# Reading a Helical Interface: Edits to a Three-Helix Minibinder

A tyrosine near the end of the target's chain gives this site its character: a broad aromatic ring with one polar group, beside an arginine and just before a short tail. The target is a phage gp6-like head-tail connector protein from Hyphomicrobiales. Proteins of this family help join a phage's head to its tail.

Target sequence: MIDLAAAKSHCRVDHDEDDAAITAMIAAASGHFESVGVDMSAAPLPAAVTHAVLMLVAHFYQHREAVSHTQTAATQIGVDRLIQPYREVSL

That tyrosine is Tyr86, and the arginine is Arg87. Around them lie greasy helical residues, including Phe33, Met55, Leu56, Val79 and Leu82, with polar His32 and His59 at one side and a loop ending in Leu91 at the other.

The binder is a 93-residue minibinder.

Starting binder sequence: HSHEEKIELKKQAEGLRDMAEEILDMVKKVDNKKGQKKIKKLIKKINKLIKNIEKGDAEDFAKNEMKLTLLIFDLFLEIGLAREAAEEAAANQ

The predicted pose of the binder on its target:
């Protein structure tokens, strides 16, 4: 279960005005991962799953406007940034 | 959406594919069968997206951009799961 307070902390939101929107984003991110085969009913969720949901929610929150060239900027997050923690060394 | 934006989106999808192939090699070296299966499936989806970007018109750009975004986070999850599996294996040594 992805907690609203955790999502707000991850998004750096310190007010309640977006609570309904963030709750919907949690549902959307969780639904996406479920649709691609992730077991979202595990208790507890693996830390990697929780982190991925929070990252996707933060992406949705940053791009919550209807038209946004910041969507293009998020897509331009360098491929290197995604793999830098794992590029070095054997897994 | 401009022609340049479409070229850039395709380049980003190709970069994601290259990264997924690199991660696939890493999970093969540690014999992570579950990770291998998931990442191979992801590479197939990325290849399909690249073809859709090439064929797509302006109406398709936003859809393909969202699909790329979701695949980026899918790969991010698989990297995290592979790291956790490697850490668990090391802890059991």

Its first and third helices make the contacts. On the third, Leu70, Phe73, Phe76 and Leu77 meet the target's greasy helices, Asp74 hydrogen-bonds to target His32, and the side chain of Glu84 hydrogen-bonds to the backbone of target Ala48. On the first, Met19, Glu22, Ile23 and Met26 run from target Val79 toward Leu91.

All structures and binding outcomes here are computed predictions; none was measured at the bench. Each step tests one or more edits on the incumbent, the best design so far. Edits made together share one outcome, so their separate effects stay unknown.

## Step 1: Val70, Glu73 and His83

The edits are valine in place of Leu70, glutamate in place of Phe73 and histidine in place of Arg83. Predicted affinity falls sharply, and the incumbent stays.

In the incumbent, Leu70 touches target His32 and Leu56, Phe73 sits against Met55, Leu56 and His59, and Arg83 lies on Tyr86. The variant's placement is too uncertain to read new contacts. A likely factor is the negative charge of glutamate, which suits a greasy pocket poorly.

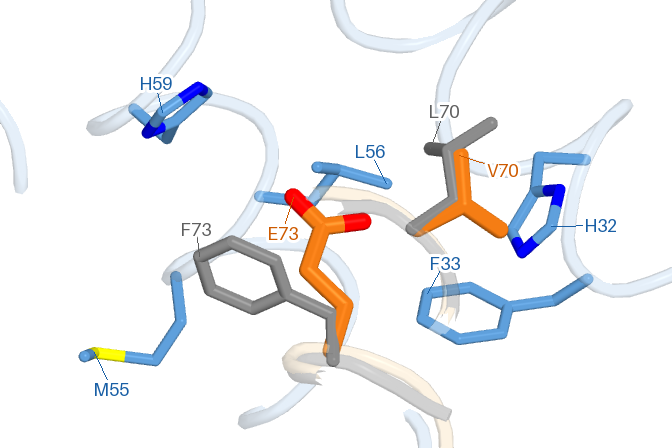
Glutamate in place of Phe73 and valine in place of Leu70, laid onto the earlier design's pose, with the old side chains gray, the new ones orange and target residues His32, Phe33, Met55, Leu56 and His59 blue. These views use one predicted model apiece and draw its polar contacts as dashes; the text follows the consensus of the predictions, so the two can differ.

## Step 2: Ala70 and Asp76

This step puts alanine in place of Leu70 and aspartate in place of Phe76. The variant is expected to be a much weaker binder, so the incumbent is kept.

Alanine only grazes target His32 and loses Leu56. Aspartate has just slight contact with Met55 and Leu82, where the phenylalanine packed firmly. Binder Ile72 gains Val79 and Leu77 gains Val38, evidently without compensating. The inference is that a small side chain and a charged one leave this greasy surface poorly covered.

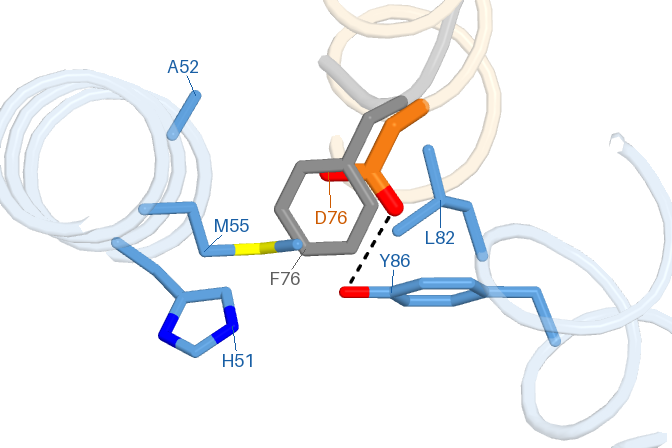
Aspartate in place of Phe76, near target residues His51, Ala52, Met55, Leu82 and Tyr86.

## Step 3: Gln73 and Tyr83

Here glutamine takes the place of Phe73 and tyrosine that of Arg83. The pair is predicted to be strongly deleterious; the incumbent stands.

Phe73 had covered target Met55, Leu56 and His59, and Arg83 had rested on Tyr86. No dependable placement emerges for the variant, so its contacts cannot be compared. Glutamine is uncharged but still polar, which may be a poor match for the greasy residues Phe73 covers.

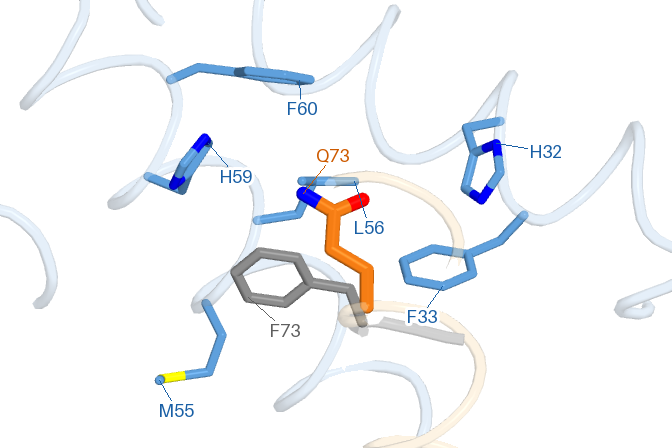
Glutamine in place of Phe73, laid onto the earlier design's pose, near target residues His32, Phe33, Met55, Leu56, His59 and Phe60.

## Step 4: Phe22, Ala81 and Lys83

The edits are phenylalanine in place of Glu22, alanine in place of Leu81 and lysine in place of Arg83. Predicted binding is much weaker, and the incumbent is unchanged.

Glu22 had packed on target Ile83 and formed a salt bridge with Arg87; Leu81 had covered Ala48; Arg83 had lain on Tyr86. The new pose is unreliable. Phenylalanine cannot form that salt bridge, and alanine offers less greasy surface than leucine, so either loss may contribute.

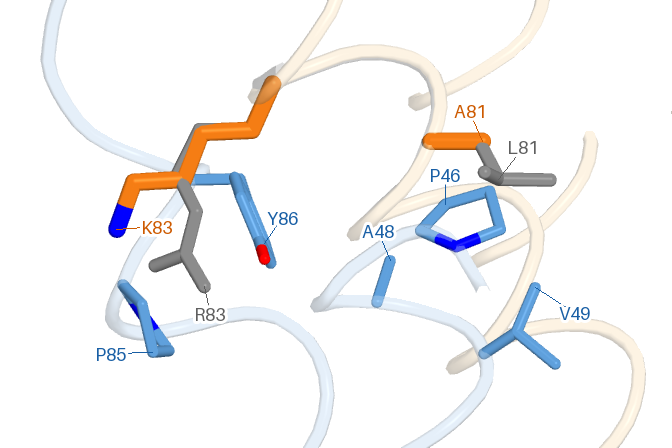
Lysine in place of Arg83 and alanine in place of Leu81, laid onto the earlier design's pose, near target residues Pro46, Ala48, Val49, Pro85 and Tyr86.

## Step 5: Glu15 and Ile76

Glutamate replaces Gly15, and isoleucine goes in place of Phe76. Predicted binding is improved, and this variant becomes the incumbent.

Phe76 had packed on target Met55 and Leu82. Isoleucine keeps Met55 and trades Leu82 for Tyr86. Gly15 had no steady contact, and Glu15 merely brushes Val79. Binder Leu16 and Ile72 both gain Val79. A compact greasy side chain seems to suit position 76, though the share owed to Glu15 is unknown.

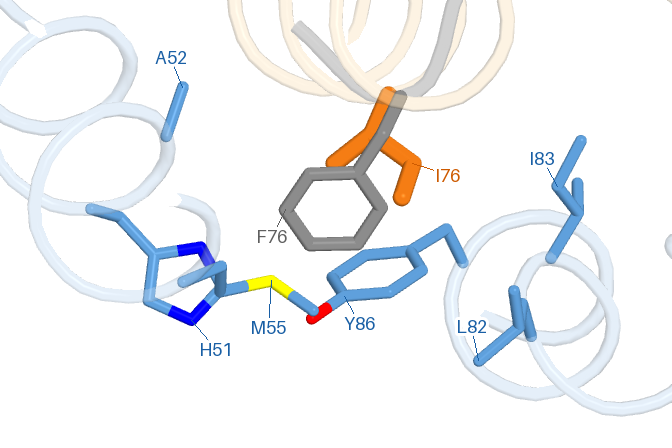
Isoleucine in place of Phe76, near target residues His51, Ala52, Met55, Leu82, Ile83 and Tyr86.

## Step 6: Asp5, Glu60 and Val72

The edits are aspartate in place of Glu5, glutamate in place of Asp60 and valine in place of Ile72. The variant is expected to be a stronger binder and is carried forward.

Valine keeps both of isoleucine's neighbours, target Val79 and Leu82. Asp5 grazes Thr72, and position 60 touches nothing before or after. Elsewhere, the side chain of Gln12 gains a hydrogen bond to the backbone of Val79, Met19 moves from Val79 to Tyr86, and Leu68 reaches Val79. Against that, Glu22 loses its salt bridge with Arg87 and Ile76 leaves Met55. These mixed changes do not settle the cause.

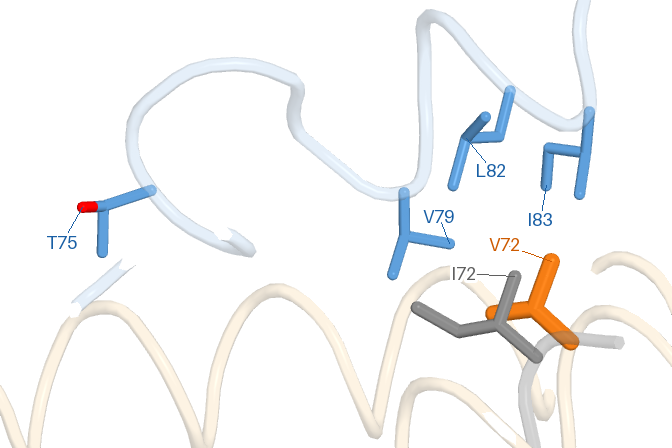
Valine in place of Ile72, near target residues Thr75, Val79, Leu82 and Ile83.

## Step 7: Leu12, Lys15 and Val76

Leucine is placed at Gln12, lysine at Glu15 and valine at Ile76. Predicted affinity falls, and the incumbent remains.

Gln12 had used its side chain to hydrogen-bond to the backbone of target Ala74 and Val79. Leucine cannot, and packs on Thr72 and Gln76 instead. Lysine removes the closeness of like charges between Glu15 and target Asp80, while Val76 swaps Tyr86 for Leu82. The whole pose shifts, and the Glu22 salt bridge with Arg87 returns. Losing the hydrogen bonds at position 12 is a plausible cost.

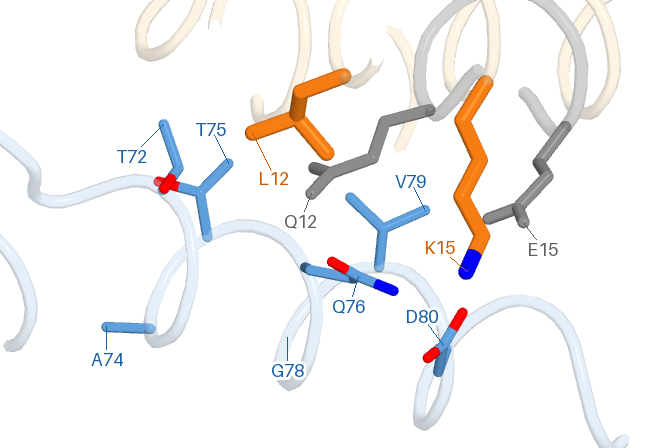
Leucine in place of Gln12 and lysine in place of Glu15, near target residues Thr72, Ala74, Thr75, Gln76, Gly78, Val79 and Asp80.

## Step 8: Leu73 and Val77

This step tries leucine in place of Phe73 and valine in place of Leu77. Predicted binding is much weaker; the incumbent is retained.

Leucine still packs on target Met55 and Leu56 and adds Phe33, but gives up His59 and Leu82. Valine keeps Phe33 and Val49 and loses Ala48 and Ala52. Gln12 also loses its hydrogen bond to the backbone of Val79. New contacts from binder Met66 and Lys38 do not make up the difference. Both replacements are smaller, which probably leaves the pocket less well filled.

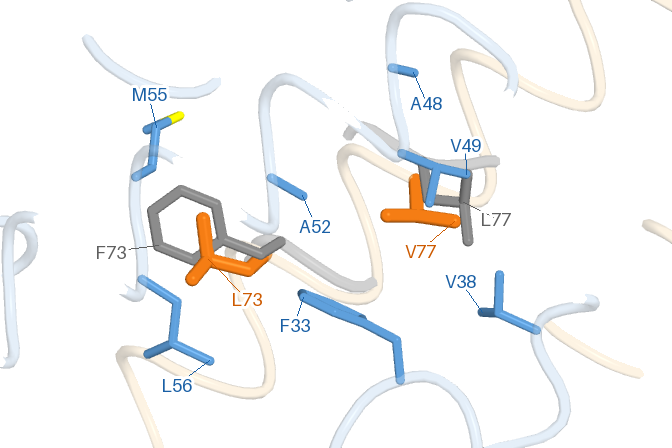
Leucine in place of Phe73 and valine in place of Leu77, near target residues Phe33, Val38, Ala48, Val49, Ala52, Met55 and Leu56.

## Step 9: Tyr74, Trp83 and Val84

Tyrosine goes in place of Asp74, tryptophan in place of Arg83 and valine in place of Glu84. Together they are predicted to be strongly deleterious, so the incumbent holds.

The incumbent's Asp74 hydrogen-bonds to target His32, Arg83 packs on Val89, and Glu84 hydrogen-bonds through its side chain to the backbone of Ala47 and Ala48. The variant's pose cannot be trusted. Valine has no side-chain group for hydrogen bonding, so losing the Glu84 interaction is one likely penalty.

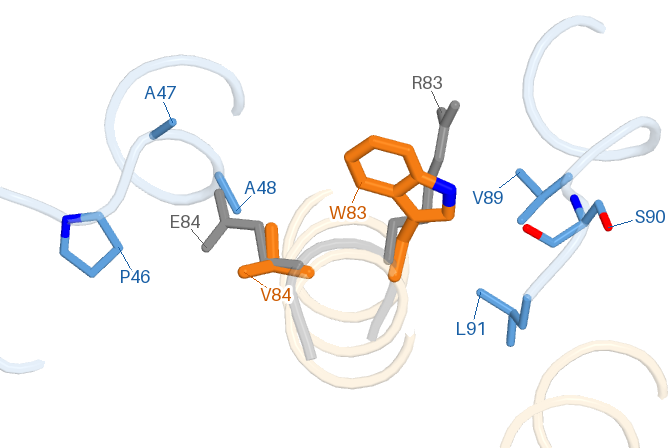
Tryptophan in place of Arg83 and valine in place of Glu84, laid onto the earlier design's pose, near target residues Pro46, Ala47, Ala48, Val89, Ser90 and Leu91.

## Step 10: Trp65, Met76 and Met84

The edits are tryptophan in place of Glu65, methionine in place of Ile76 and methionine in place of Glu84. Predicted affinity drops steeply, leaving the incumbent in place.

Tryptophan leaves target Thr72 and Ala74 for Ile77. Met76 holds Tyr86 and adds Ala52 and Met55. Met84 packs on Pro46 and Ala48 but loses the hydrogen bonds to the backbone of Ala47 and Ala48. More greasy contact therefore does not bring stronger predicted binding here; the lost polar contacts, including one from Gln12 to Val79, may matter more.

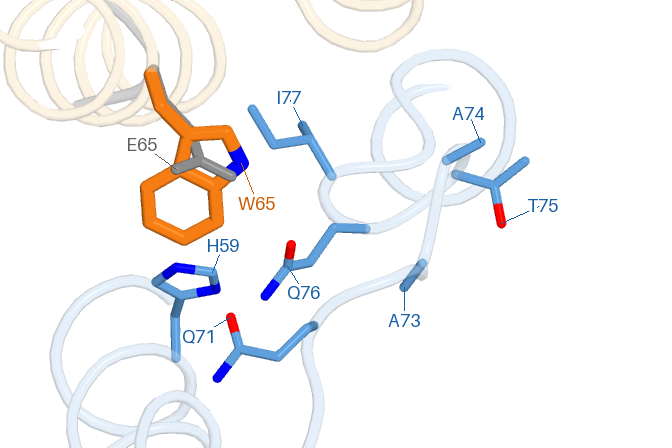
Tryptophan in place of Glu65, near target residues His59, Gln71, Ala73, Ala74, Thr75, Gln76 and Ile77.

## Step 11: Thr12 and Tyr79

Threonine is tested in place of Gln12, with tyrosine in place of Ile79. The variant is expected to be a weaker binder, and the incumbent stays.

Threonine just skims target Ala74, Thr75 and Val79, without glutamine's hydrogen bonds. Tyr79 still packs on Tyr86 and gains a side-chain hydrogen bond to its backbone, but loses Val89. The pose shifts, and Glu22 again pairs with Arg87. Threonine is shorter than glutamine, which may explain its fainter contact.

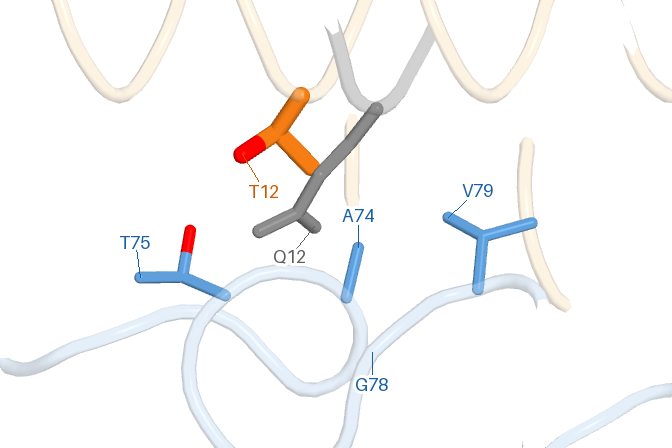
Threonine in place of Gln12, near target residues Ala74, Thr75, Gly78 and Val79.

## Step 12: Arg12, Phe15 and Ile77

Arginine replaces Gln12, phenylalanine Glu15 and isoleucine Leu77. Predicted binding is greatly reduced, and the incumbent is kept.

Leu77 had packed on target Phe33, Ala48, Val49 and Ala52, Gln12 had hydrogen-bonded to the backbone of Ala74 and Val79, and Glu15 had sat near Asp80. The variant has no trustworthy placement, so the contacts do not explain the fall. Isoleucine is as greasy as leucine, so greasiness alone cannot account for it.

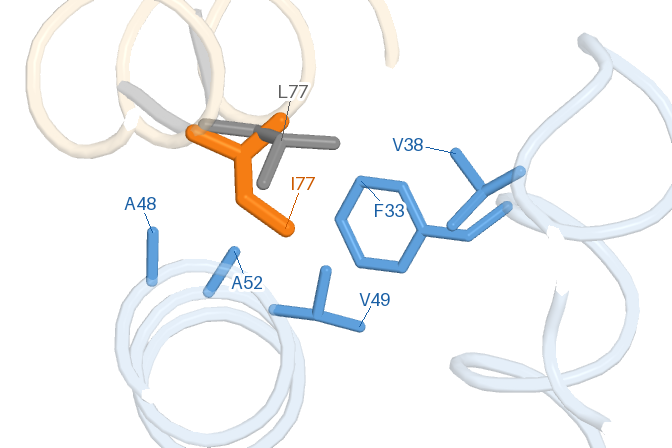
Isoleucine in place of Leu77, laid onto the earlier design's pose, near target residues Phe33, Val38, Ala48, Val49 and Ala52.

## Step 13: His65, Phe77 and Leu84

This step places histidine at Glu65, phenylalanine at Leu77 and leucine at Glu84. The combination is predicted to be strongly deleterious; the incumbent is unaffected.

Glu65 had packed on target Thr72 and Ala74, Leu77 on the Phe33 pocket, and Glu84 had held the backbone of Ala47 and Ala48. The new arrangement is again unclear. Leucine cannot replace the side-chain hydrogen bonds of Glu84, and phenylalanine may be too bulky for leucine's place.

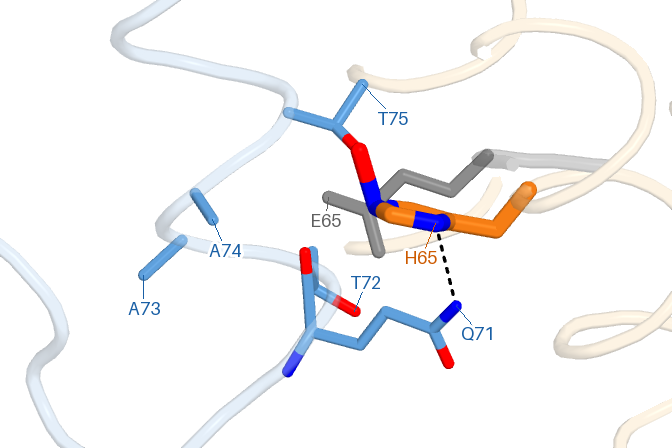
Histidine in place of Glu65, near target residues Gln71, Thr72, Ala73, Ala74 and Thr75.

## Step 14: Ala12, Leu29 and Met73

The edits are alanine in place of Gln12, leucine in place of Lys29 and methionine in place of Phe73. Predicted affinity falls sharply, and the incumbent survives.

Alanine makes no steady contact, so the hydrogen bonds to the backbone of target Ala74 and Val79 vanish. Position 29 touches nothing in either design. Methionine keeps Met55 and Leu56 but loses His59 and Leu82. It is greasy but not aromatic, and that may be part of why it falls short of phenylalanine.

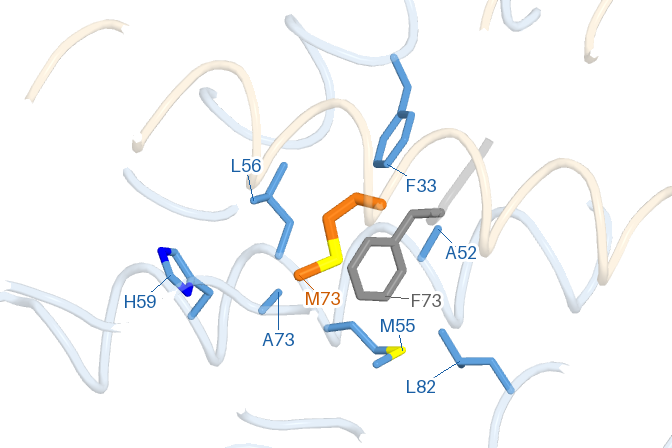
Methionine in place of Phe73, near target residues Phe33, Ala52, Met55, Leu56, His59, Ala73 and Leu82.

## Step 15: Lys26 and Trp81

Lysine goes in place of Met26 and tryptophan in place of Leu81. Predicted binding is stronger, and this variant becomes the incumbent.

Met26 had packed on target Leu91. Lysine keeps that contact and adds side-chain hydrogen bonds to the backbone of Arg87 and Val89. Leu81 had covered only Ala48, whereas tryptophan spans Pro46, Ala48 and Val49. Added polar contact at one end and a larger greasy surface at the other both fit the gain, but their shares cannot be separated.

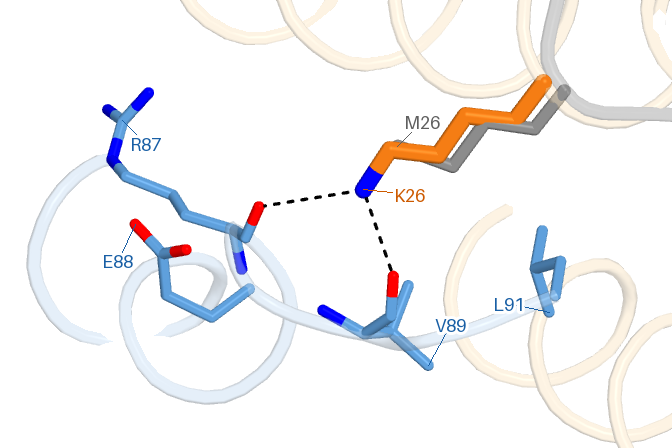
Lysine in place of Met26, near target residues Arg87, Glu88, Val89 and Leu91.

## Step 16: Glu5 and Phe76

Glutamate is put in place of Asp5 and phenylalanine in place of Ile76. Predicted affinity falls, so the incumbent carries on.

Position 5 only grazes the target, at Ala74 before and Thr72 after. Phe76 touches Met55, Leu82, Ile83 and Tyr86, where isoleucine touched Tyr86 alone. Yet binder Val72 loses Val79, and Ile79 loses Val89. Perhaps the larger ring crowds its neighbours, making the gain in contact a poor bargain.

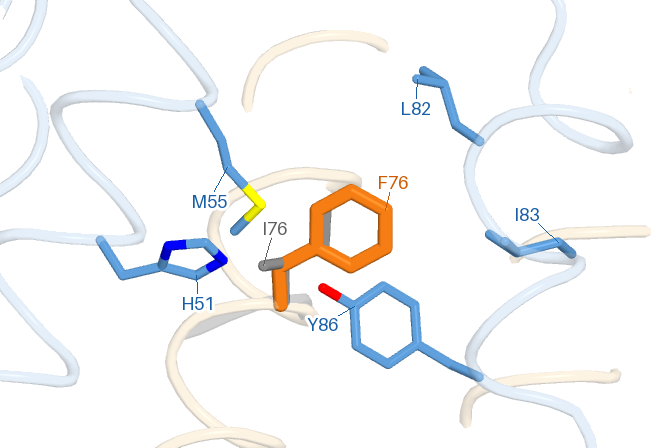
Phenylalanine in place of Ile76, near target residues His51, Met55, Leu82, Ile83 and Tyr86.

## Step 17: Arg22 and Phe68

Arginine takes the place of Glu22, and phenylalanine that of Leu68. The variant is expected to be a much weaker binder, and the incumbent stays.

Glu22 had brushed target Arg87; Arg22 brings a like charge close to it, a probable source of repulsion. Phe68 keeps Val79 but loses Ile77. Further off, Gln12 loses its hydrogen bond to the backbone of Gly78, Lys26 loses the one to Arg87, and Arg83 leaves Leu91.

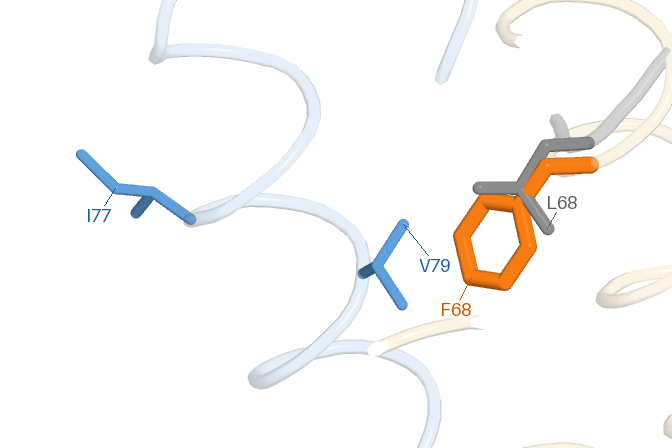
Phenylalanine in place of Leu68, near target residues Ile77 and Val79.

## Step 18: Tyr12 and Trp61

The edits are tyrosine in place of Gln12 and tryptophan in place of Phe61. Predicted binding is reduced, with the incumbent left standing.

Tyrosine packs on target Ala74, Thr75, Gly78 and Val79, but glutamine's hydrogen bonds to the backbone of Ala74, Gly78 and Val79 are gone. Position 61 has no steady contact either way. Glu22 regains its salt bridge with Arg87, while Lys26 loses its hydrogen bond to the backbone of Val89. Ring contact apparently does not repay the lost polar contacts.

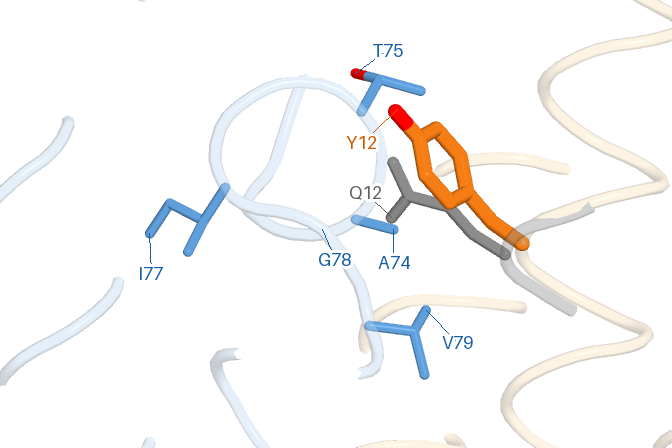
Tyrosine in place of Gln12, near target residues Ala74, Thr75, Ile77, Gly78 and Val79.

## Step 19: Trp12, Phe30 and His83

Tryptophan replaces Gln12, phenylalanine Val30 and histidine Arg83. Predicted affinity falls, and the incumbent is kept.

Tryptophan packs on target Gln76, Ile77 and Val79 without glutamine's hydrogen bonds. Phe30 packs on Leu91 more firmly than valine did, but His83 keeps Val89 and loses Leu91. Lys26 again loses its hydrogen bond to the backbone of Val89. As with tyrosine, a larger ring at position 12 seems a poor exchange for polar contact.

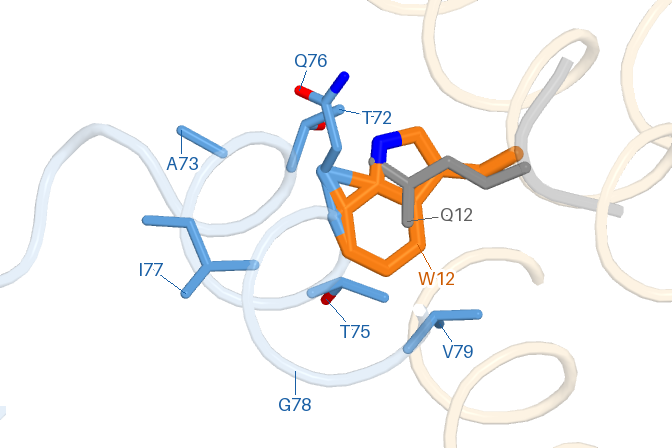
Tryptophan in place of Gln12, near target residues Thr72, Ala73, Thr75, Gln76, Ile77, Gly78 and Val79.

## The Best Design

The incumbent from Step 15 is the overall best, and it is predicted to bind much more strongly than the starting design. It carries Asp5, Glu15, Lys26, Glu60, Val72, Ile76 and Trp81.

Final binder sequence: HSHEDKIELKKQAEELRDMAEEILDKVKKVDNKKGQKKIKKLIKKINKLIKNIEKGDAEEFAKNEMKLTLLVFDLILEIGWAREAAEEAAANQ

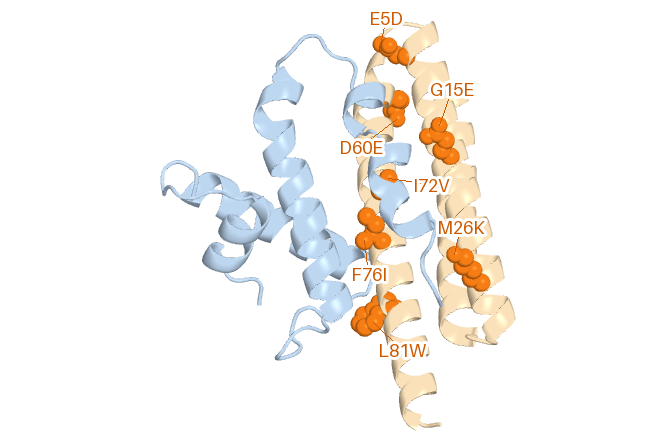
The whole final complex, with the target pale blue, the binder pale orange and the side chains that differ from the start shown as orange spheres.

## What This Target Wants from a Binder

The predictions favor a greasy core on the third helix, framed by a few well-placed polar side chains. Phe73 is its centre, against target Met55, Leu56, His59 and Leu82: glutamate, glutamine, leucine and methionine there all belong to much weaker variants. Leu70 and Leu77 are also worth keeping, since every combination that changed them fared much worse, though none isolates either one.

Size matters as much as greasiness. Position 76, near Tyr86, favors isoleucine; aspartate, valine, methionine and a return to phenylalanine all appear in weaker combinations. Valine at 72 suits Val79 and Leu82. Position 81 has room for tryptophan over Pro46, Ala48 and Val49.

Polar side chains matter where they meet the target's backbone. Gln12 is the clearest case: six different replacements all came with weaker predictions, and none is seen to keep its hydrogen bonds. Glu84 looks similar beside Ala48, as does Lys26 near Arg87 and Val89. Asp74, paired with His32, and Arg83, near Val89 and Leu91, are best left alone, on more tangled evidence.

What to avoid is charge in the greasy core, positive charge at position 22 facing Arg87, and trading hydrogen bonds for extra greasy contact. A salt bridge from Glu22 to Arg87 is no reliable sign of improvement, for it returns in several weaker variants. Because every step combined edits, these are preferences to test one at a time, not settled rules.